# Mutating a minibinder against a bacterial HTH hxlR-type domain-containing protein

Target sequence: MTPTERDYRQQEAFHRLTDVLRCKWTVAVLDALGQGINRPGQILRALPGLTTKVLYERVHKLERYGLVVRRAYPELPPRVEYELTERGQQLIELIRQMRAFAQAWVDEVAEDASFTEK

Starting binder sequence: SEYEGMTPEQLEARRANDRYTSYLVRKNKQLLRSMMQKLAEYRRLRQAMKDEERREEARREYRRVKREFDRDMREFQRTFRQLVEVIFNVPQ

The two are predicted to dock like this:
């Protein structure tokens, strides 16, 4: 792989990561799925303010990225569930840890600033 | 399932990729935990610096912990970049 091809792959990967992280609803939907909240109605109730249109836009994107799969069960009426793929589960677990680290780091910066250091 | 229709060569490539992904996940989680522990150590060391008797030793320890934190951060940035590439990119 040439350096130019490697740079393109890295840029694409970070574009997709940024796309997921940029919108609070995308991360919130991933997080709900990681908690086992996997039906559209359940997700909407768990995330006040999220519309049906936005929910389906977010899960469709997550499907394209290979982070979520859609499952339809023949019931009356039909039941639809979304499930994290292995990569989707790995990503949300990492995001949860990064969020904890970011909070700890923000708290540390605030403490350090109170010391007044050059 | 997702293995259906794969040649033995394709199956081995998939398993190797899965092992590498798992390694990167574990490494990133270990580095985040290590850095979290060092942030907690900063708080303890700042408190020790308030004690005149312990101040000099606490400052030496603070500098050492900071060097280790910075090393962990650089390694995390490197391995996190690799993980994002694996999660979001399709192999050639």
């Amino acid at each position: 792989m040439t350096p130019t091809e490697r740079d393109y792959r890295q840029q694409e990967a970070f574009h997709r990561l940024t796309d997921v992280l940029r919108c609070k609803w995308t991360v919130a939907v991933l997080d709900a799925l990681g908690q086992g909240i996997n039906r559209p109605g359940q997700i909407l109730r768990a995330l006040p303010g999220l519309t049906t249109k936005v929910l389906y836009e977010r899960v469709h994107k997550l499907e394209r990225y290979g982070l979520v799969v859609r499952r339809a069960y023949p019931e009356l009426p039909p039941r639809v569930e979304y499930e994290l793929t292995e990569r989707g589960q790995q990503l949300i677990e990492l995001i949860r840890q990064m969020r904890a680290f970011a909070q700890a780091w923000v708290d540390e910066v605030a403490e350090d600033a109170s010391f007044t250091e050059k | 399932s997702e293995y259906e229709g794969m040649t033995p060569e394709q199956l081995e490539a998939r398993r190797a990729n899965d092992r590498y992904t798992s390694y990167l996940v574990r490494k990133n989680k270990q580095l985040l935990r290590s850095m979290m522990q060092k942030l907690a150590e900063y708080r303890r060391l700042r408190q020790a610096m308030k004690d005149e008797e312990r101040r000099e030793e606490a400052r030496r320890e603070y500098r050492r912990v900071k060097r280790e934190f910075d090393r962990d951060m650089r390694e995390f940035q490197r391995t996190f970049r690799q993980l994002v590439e694996v999660i979001f990119n399709v192999p050639q």

All structures and changes in binding described here are computational predictions, not measurements.

## Trial 1: Y62P

Y62P is predicted to bind worse than the starting design, which serves as the template, meaning the best design so far. In the binder's second helix, Y62 only grazes target D112, yet with proline the binder cannot be placed reliably on the target. Proline lacks a backbone NH and may disrupt the helix, though loss of the tyrosine could also matter.

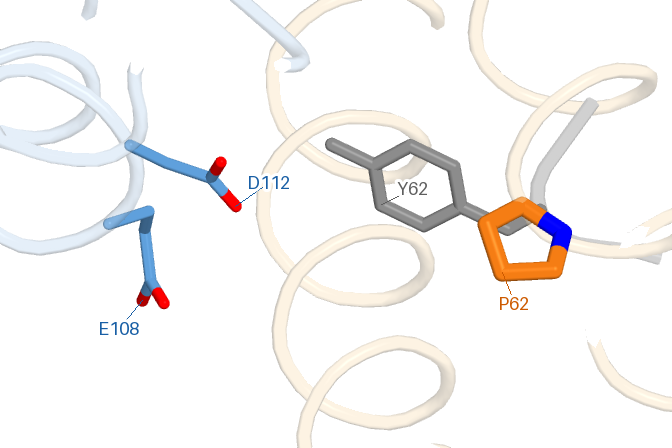
Y62P near target E108 and D112, with the old side chain in gray, the new one in orange and target residues in blue. Dashes in these pictures mark polar contacts in a single prediction; only those that persist from model to model count as bonds in the text.

## Trial 2: L39I

L39I leaves predicted binding about the same. In the binder's first helix, leucine and isoleucine both lie against target F101, A104, W105 and E108. This largely hydrophobic patch seems to accept either shape, and the template keeps leucine.

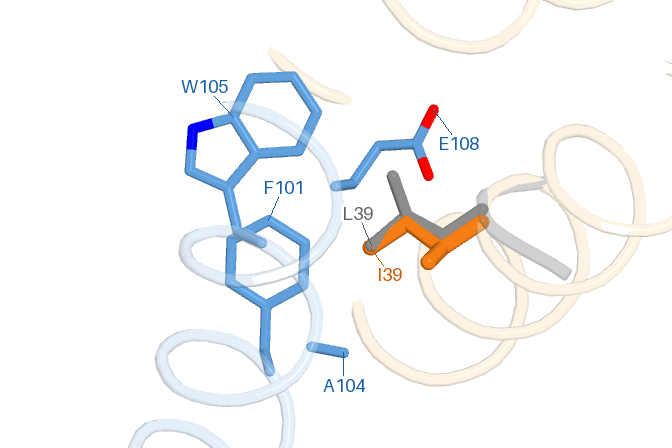
L39I with target F101, A104, W105 and E108.

## Trial 3: F76V

F76V gives a predicted gain. In the second helix, F76 has no consistent target contact, and valine only brushes target L17. Binder R46 loses contact with target E111, while binder D18 is no longer close to the like charge of target E86. The smaller side chain may let the helices settle more favorably, an indirect effect. F76V joins the template.

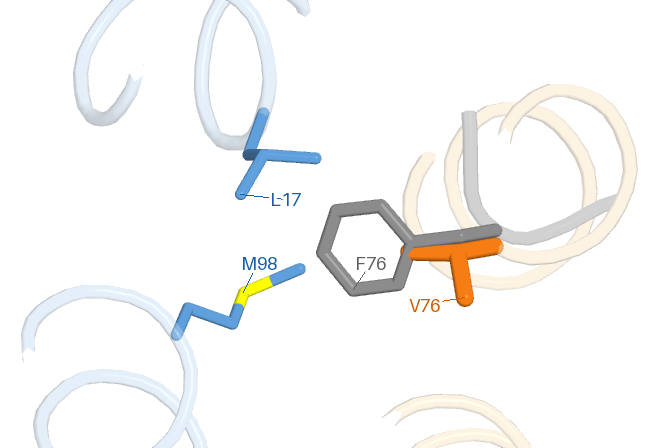
F76V with target L17 and M98, the old binder overlaid on the new pose.

## Trial 4: L32A

L32A brings a large predicted loss. From the first helix, L32 rests against target Q97, M98 and F101; with alanine, no dependable binding arrangement emerges. A methyl group probably cannot cover the nonpolar surface that leucine buries. The mutation is dropped.

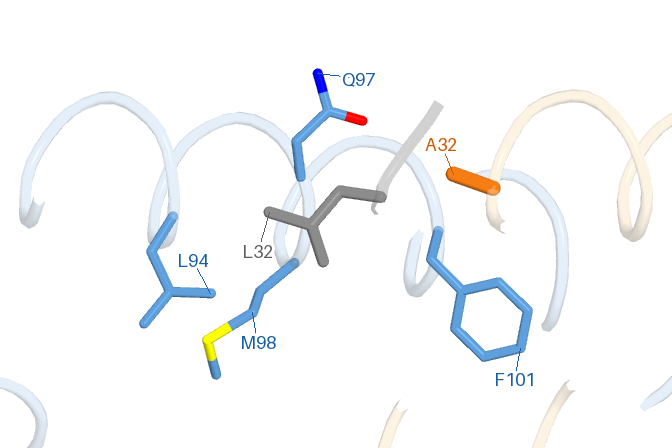
L32A with target L94, Q97, M98 and F101.

## Trial 5: V84A

With V84A, the binder is predicted to bind much worse. Valine in the second helix meets target V20 and L21, whereas alanine meets A13 and L17, and binder R46 loses its salt bridge to target E111. Valine's branched side chain probably fills this hydrophobic site more fully, so it stays.

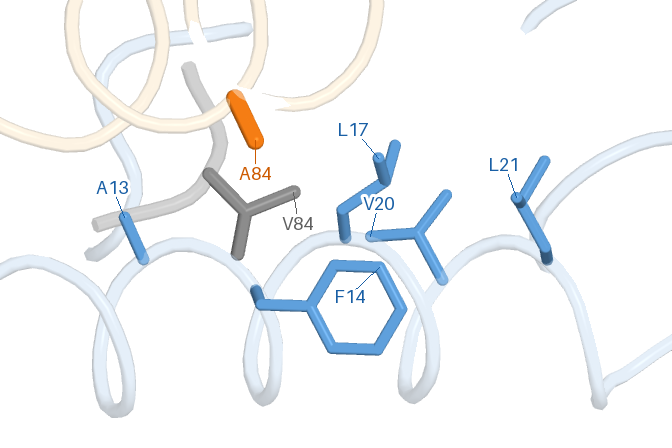
V84A with target A13, F14, L17, V20 and L21.

## Trial 6: L32D

L32D is expected to hurt greatly. Leucine's contacts with target Q97, M98 and F101 give way to an uncertain placement of the whole binder. Aspartate is short and charged, and burying it against methionine and phenylalanine would be costly. As with alanine, missing hydrophobic bulk is a likely cause, and leucine is retained.

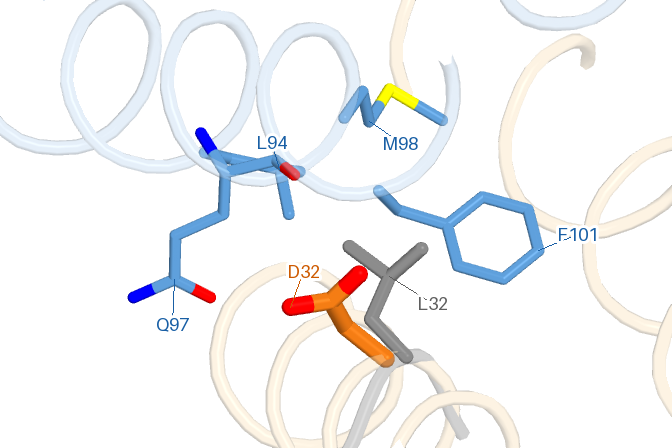
L32D with target L94, Q97, M98 and F101, the variant overlaid on the earlier design's pose.

## Trial 7: E2K and Y42F

Together, E2K and Y42F give a predicted loss. In the binder's N-terminal loop, E2 touches target T85, but lysine finds no steady partner. In the first helix, Y42 lies against target E108 and F115, while phenylalanine only skims E108. The salt bridge from binder R46 to target E111 also disappears. Neither mutation can be blamed alone, and neither is kept.

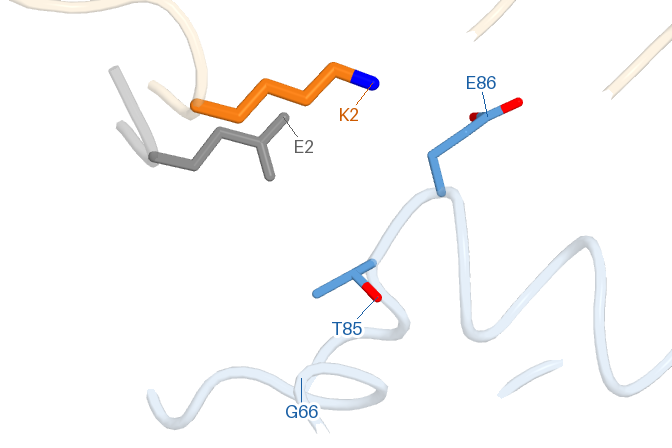
E2K with target G66, T85 and E86.

## Trial 8: R43W

R43W is predicted to bind worse. In the first helix, R43 forms a salt bridge with target E108; tryptophan touches that glutamate but cannot balance its charge. Binder R46 also loses its bridges to target E108 and E111. New contacts elsewhere, including a hydrogen bond from binder N28 to target Q97, apparently do not compensate. This acidic site seems to suit arginine, which remains.

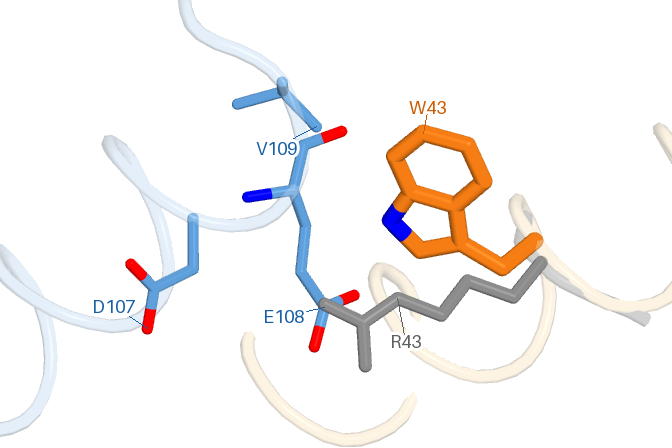
R43W with target D107, E108 and V109, the old binder overlaid on the new pose.

## Trial 9: F80L

F80L makes little difference to predicted binding. Phenylalanine in the second helix reaches target T18, L94 and M98, while leucine keeps only L94. Binder D18 and R46 lose salt bridges, but binder V25 and N28 gain hydrogen bonds to target Q97. These changes may offset one another, and the template is unchanged.

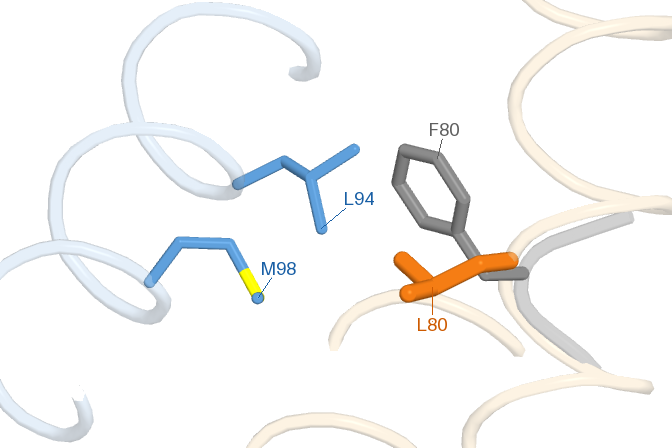
F80L with target L94 and M98, the old binder overlaid on the new pose.

## Trial 10: R46E

R46E is expected to hurt. In the first helix, R46 forms salt bridges with target E108 and E111; glutamate loses them and sits near target D112. Since those bridges also vanish with F80L at little predicted cost, repulsion from this acidic stretch may be the greater problem. Arginine stays.

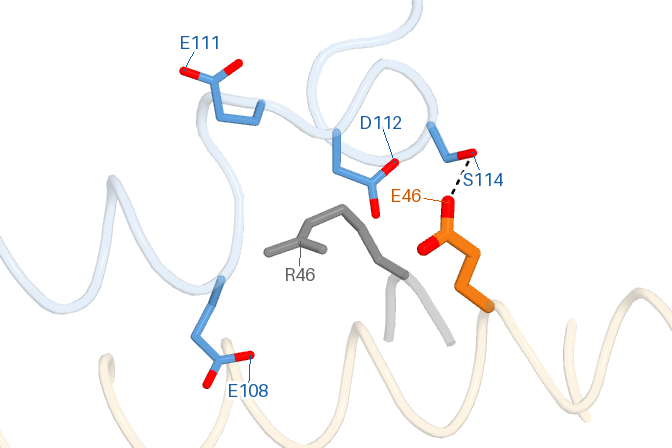
R46E with target E108, E111, D112 and S114.

## Trial 11: Y42A

Y42A is predicted to bind better. Tyrosine touches target E108 and F115, and alanine keeps only F115. Binder V25 and N28 gain hydrogen bonds to target Q97, while binder L39 and F69 lose contact with target F101. Those hydrogen bonds also appear with R46E, so they alone do not explain the result. Removing the ring may ease the fit near target F115. Y42A is carried forward.

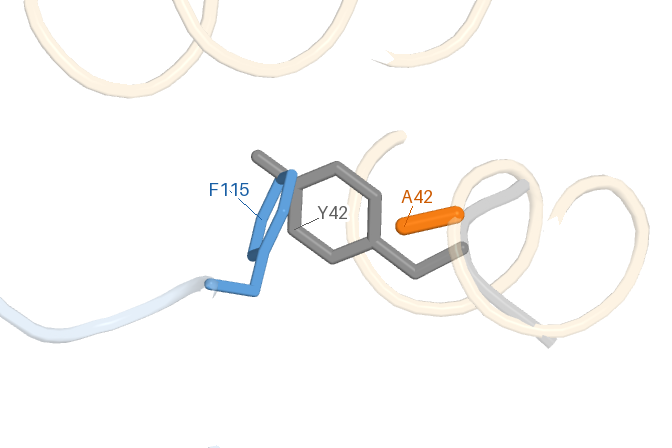
Y42A with target F115, the old binder overlaid on the new pose.

## Trial 12: K66M

A predicted loss follows K66M. From the second helix, K66 leans against target F115 and hydrogen-bonds to the backbone of F115 and E117. Methionine is similarly long but has no amino group to donate these bonds, and it makes no lasting target contact. Lysine probably helps secure the target's C-terminal end, and it is retained.

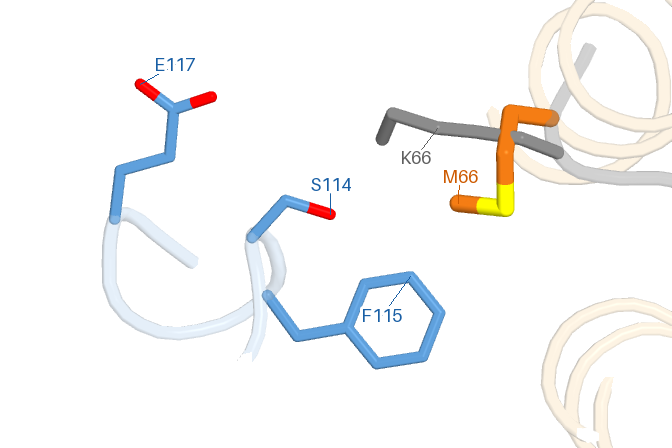
K66M with target S114, F115 and E117.

## Trial 13: L32Q

L32Q is predicted to bind worse. Glutamine preserves leucine's contacts with target Q97 and F101, although binder V25 and K29 lose contact with target Q90 and Q97, respectively. Its length may explain why the penalty is milder than for alanine or aspartate on the earlier template, but a polar amide probably suits F101 less well than leucine does. The mutation is set aside.

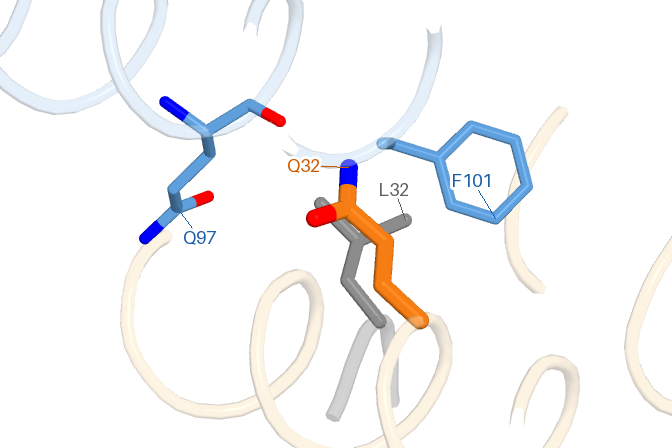
L32Q with target Q97 and F101.

## Trial 14: Y62S

Y62S produces a large predicted loss. In this template, Y62 hydrogen-bonds to target D112 and lies against F115; with serine, the binder has no trustworthy placement. Serine retains a hydroxyl but lacks the ring and its reach. Since proline also unsettles the complex, tyrosine itself seems important, perhaps for the binder's fold as well as the interface. It remains in the template.

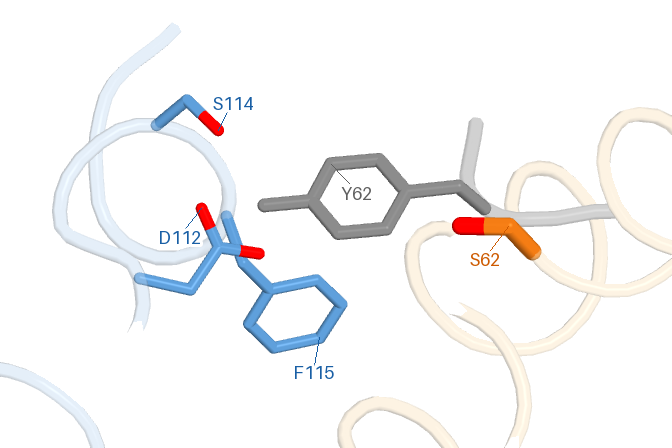
Y62S with target D112, S114 and F115.

## Trial 15: F69I

Predicted binding is essentially unchanged by F69I. Phenylalanine in the second helix touches target F115, whereas isoleucine meets F101 and W105 as the binder shifts. Binder L32 gains contact with target M98, and binder E2 loses its hold on target T85 and E86. One set of contacts appears to replace another, and the template stands.

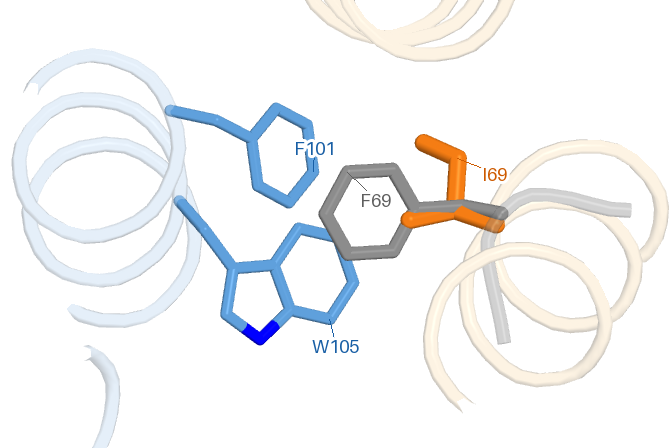
F69I with target F101 and W105, the old binder overlaid on the new pose.

## Trial 16: N17S and F88K

N17S and F88K together give a predicted gain. In the first helix, N17 makes only glancing contact with target R87, while serine hydrogen-bonds to it. In the second helix, F88 touches target A13, R16, L17, V20, Y65, L67 and L91, while lysine keeps only Y65.

The binder shifts, bringing its N28, L32 and L39 against target L94, M98 and F101, respectively. The new hydrogen bond and this repacking may outweigh the lost aromatic contacts, but neither mutation can be credited separately. Both enter the template.

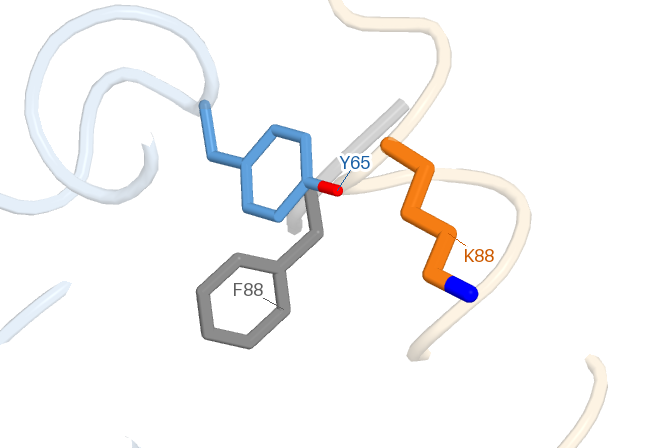
F88K with target Y65, the old binder overlaid on the new pose.

## Trial 17: V25Y and M73W

The combination of V25Y and M73W is expected to hurt. In the first helix, tyrosine keeps valine's contact with target Q90, adds L94 and hydrogen-bonds to E93. In the second, tryptophan keeps methionine's contact with target W105 but exchanges F101 for A102. Binder S22 loses its hydrogen bond to target Q90. The larger side chains may crowd the interface, though their effects cannot be separated. Both are discarded.

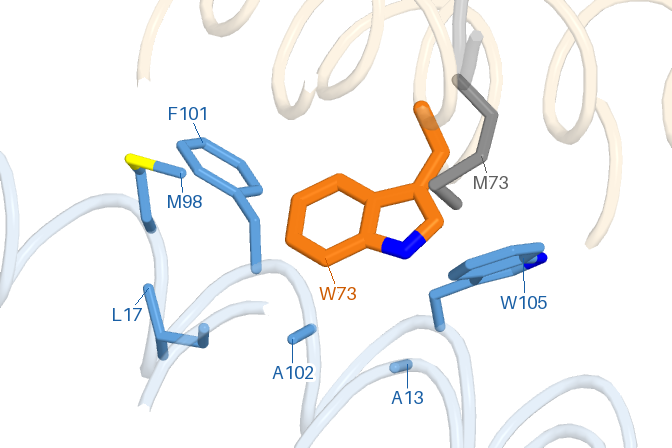
M73W with target A13, L17, M98, F101, A102 and W105.

## Trial 18: L39F and F80D

L39F with F80D is predicted to bind about as well as the template. At binder position 39, phenylalanine retains leucine's contacts with target F101, A104, W105, E108 and F115. At position 80, aspartate gives up target V20, L21, L94 and M98 and hydrogen-bonds to T18 and the backbone of D19, close to D19's negative charge. Polar bonds may replace hydrophobic packing, or one mutation may mask the other. Neither is adopted.

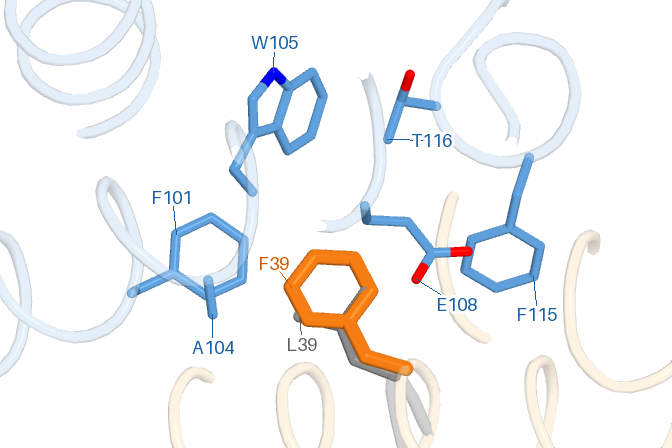
L39F with target F101, A104, W105, E108, F115 and T116.

## The final design

The best design comes from trial 16. It carries N17S, Y42A, F76V and F88K and is predicted to bind much better than the starting design, with a confidently modelled interface.

Final binder sequence: SEYEGMTPEQLEARRASDRYTSYLVRKNKQLLRSMMQKLAEARRLRQAMKDEERREEARREYRRVKREFDRDMREVQRTFRQLVEVIKNVPQ

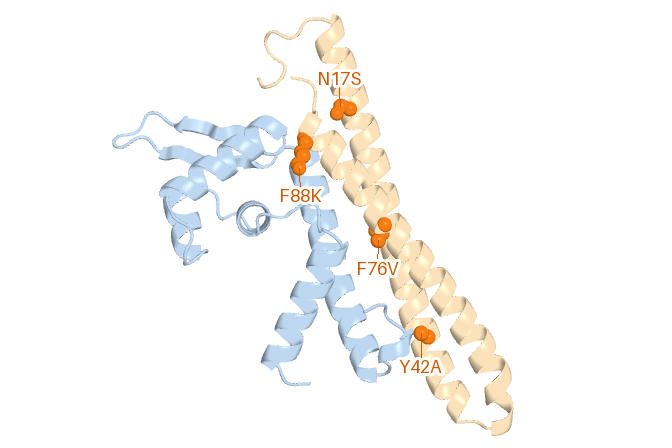
The final complex, with the target in pale blue, the binder in pale orange and side chains that differ from the start as orange spheres.

## What this target wants from a binder

The predictions favor hydrophobic coverage of target M98, F101, A104 and W105, supplied by binder L32, M35, M36, L39, F69 and M73. Leucine at 32 is preferred to every small, polar or charged replacement tried, whereas 39 and 69 tolerate isoleucine. At target V20 and L21, binder position 84 favors valine over alanine. Nearby binder position 80 is more forgiving despite its broad contacts.

Toward the target's acidic C-terminal end, the predictions favor arginine at binder 43 and 46, lysine at 66, and tyrosine at 62 to meet target D112 and F115. Removing or reversing these positive charges, or replacing that tyrosine with serine or proline, is best avoided.

More bulk does not reliably improve predicted binding. Alanine at binder 42 and valine at 76 are favored over the original aromatics, serine at 17 and lysine at 88 are favored as a pair, and enlarging 25 and 73 together is disfavored.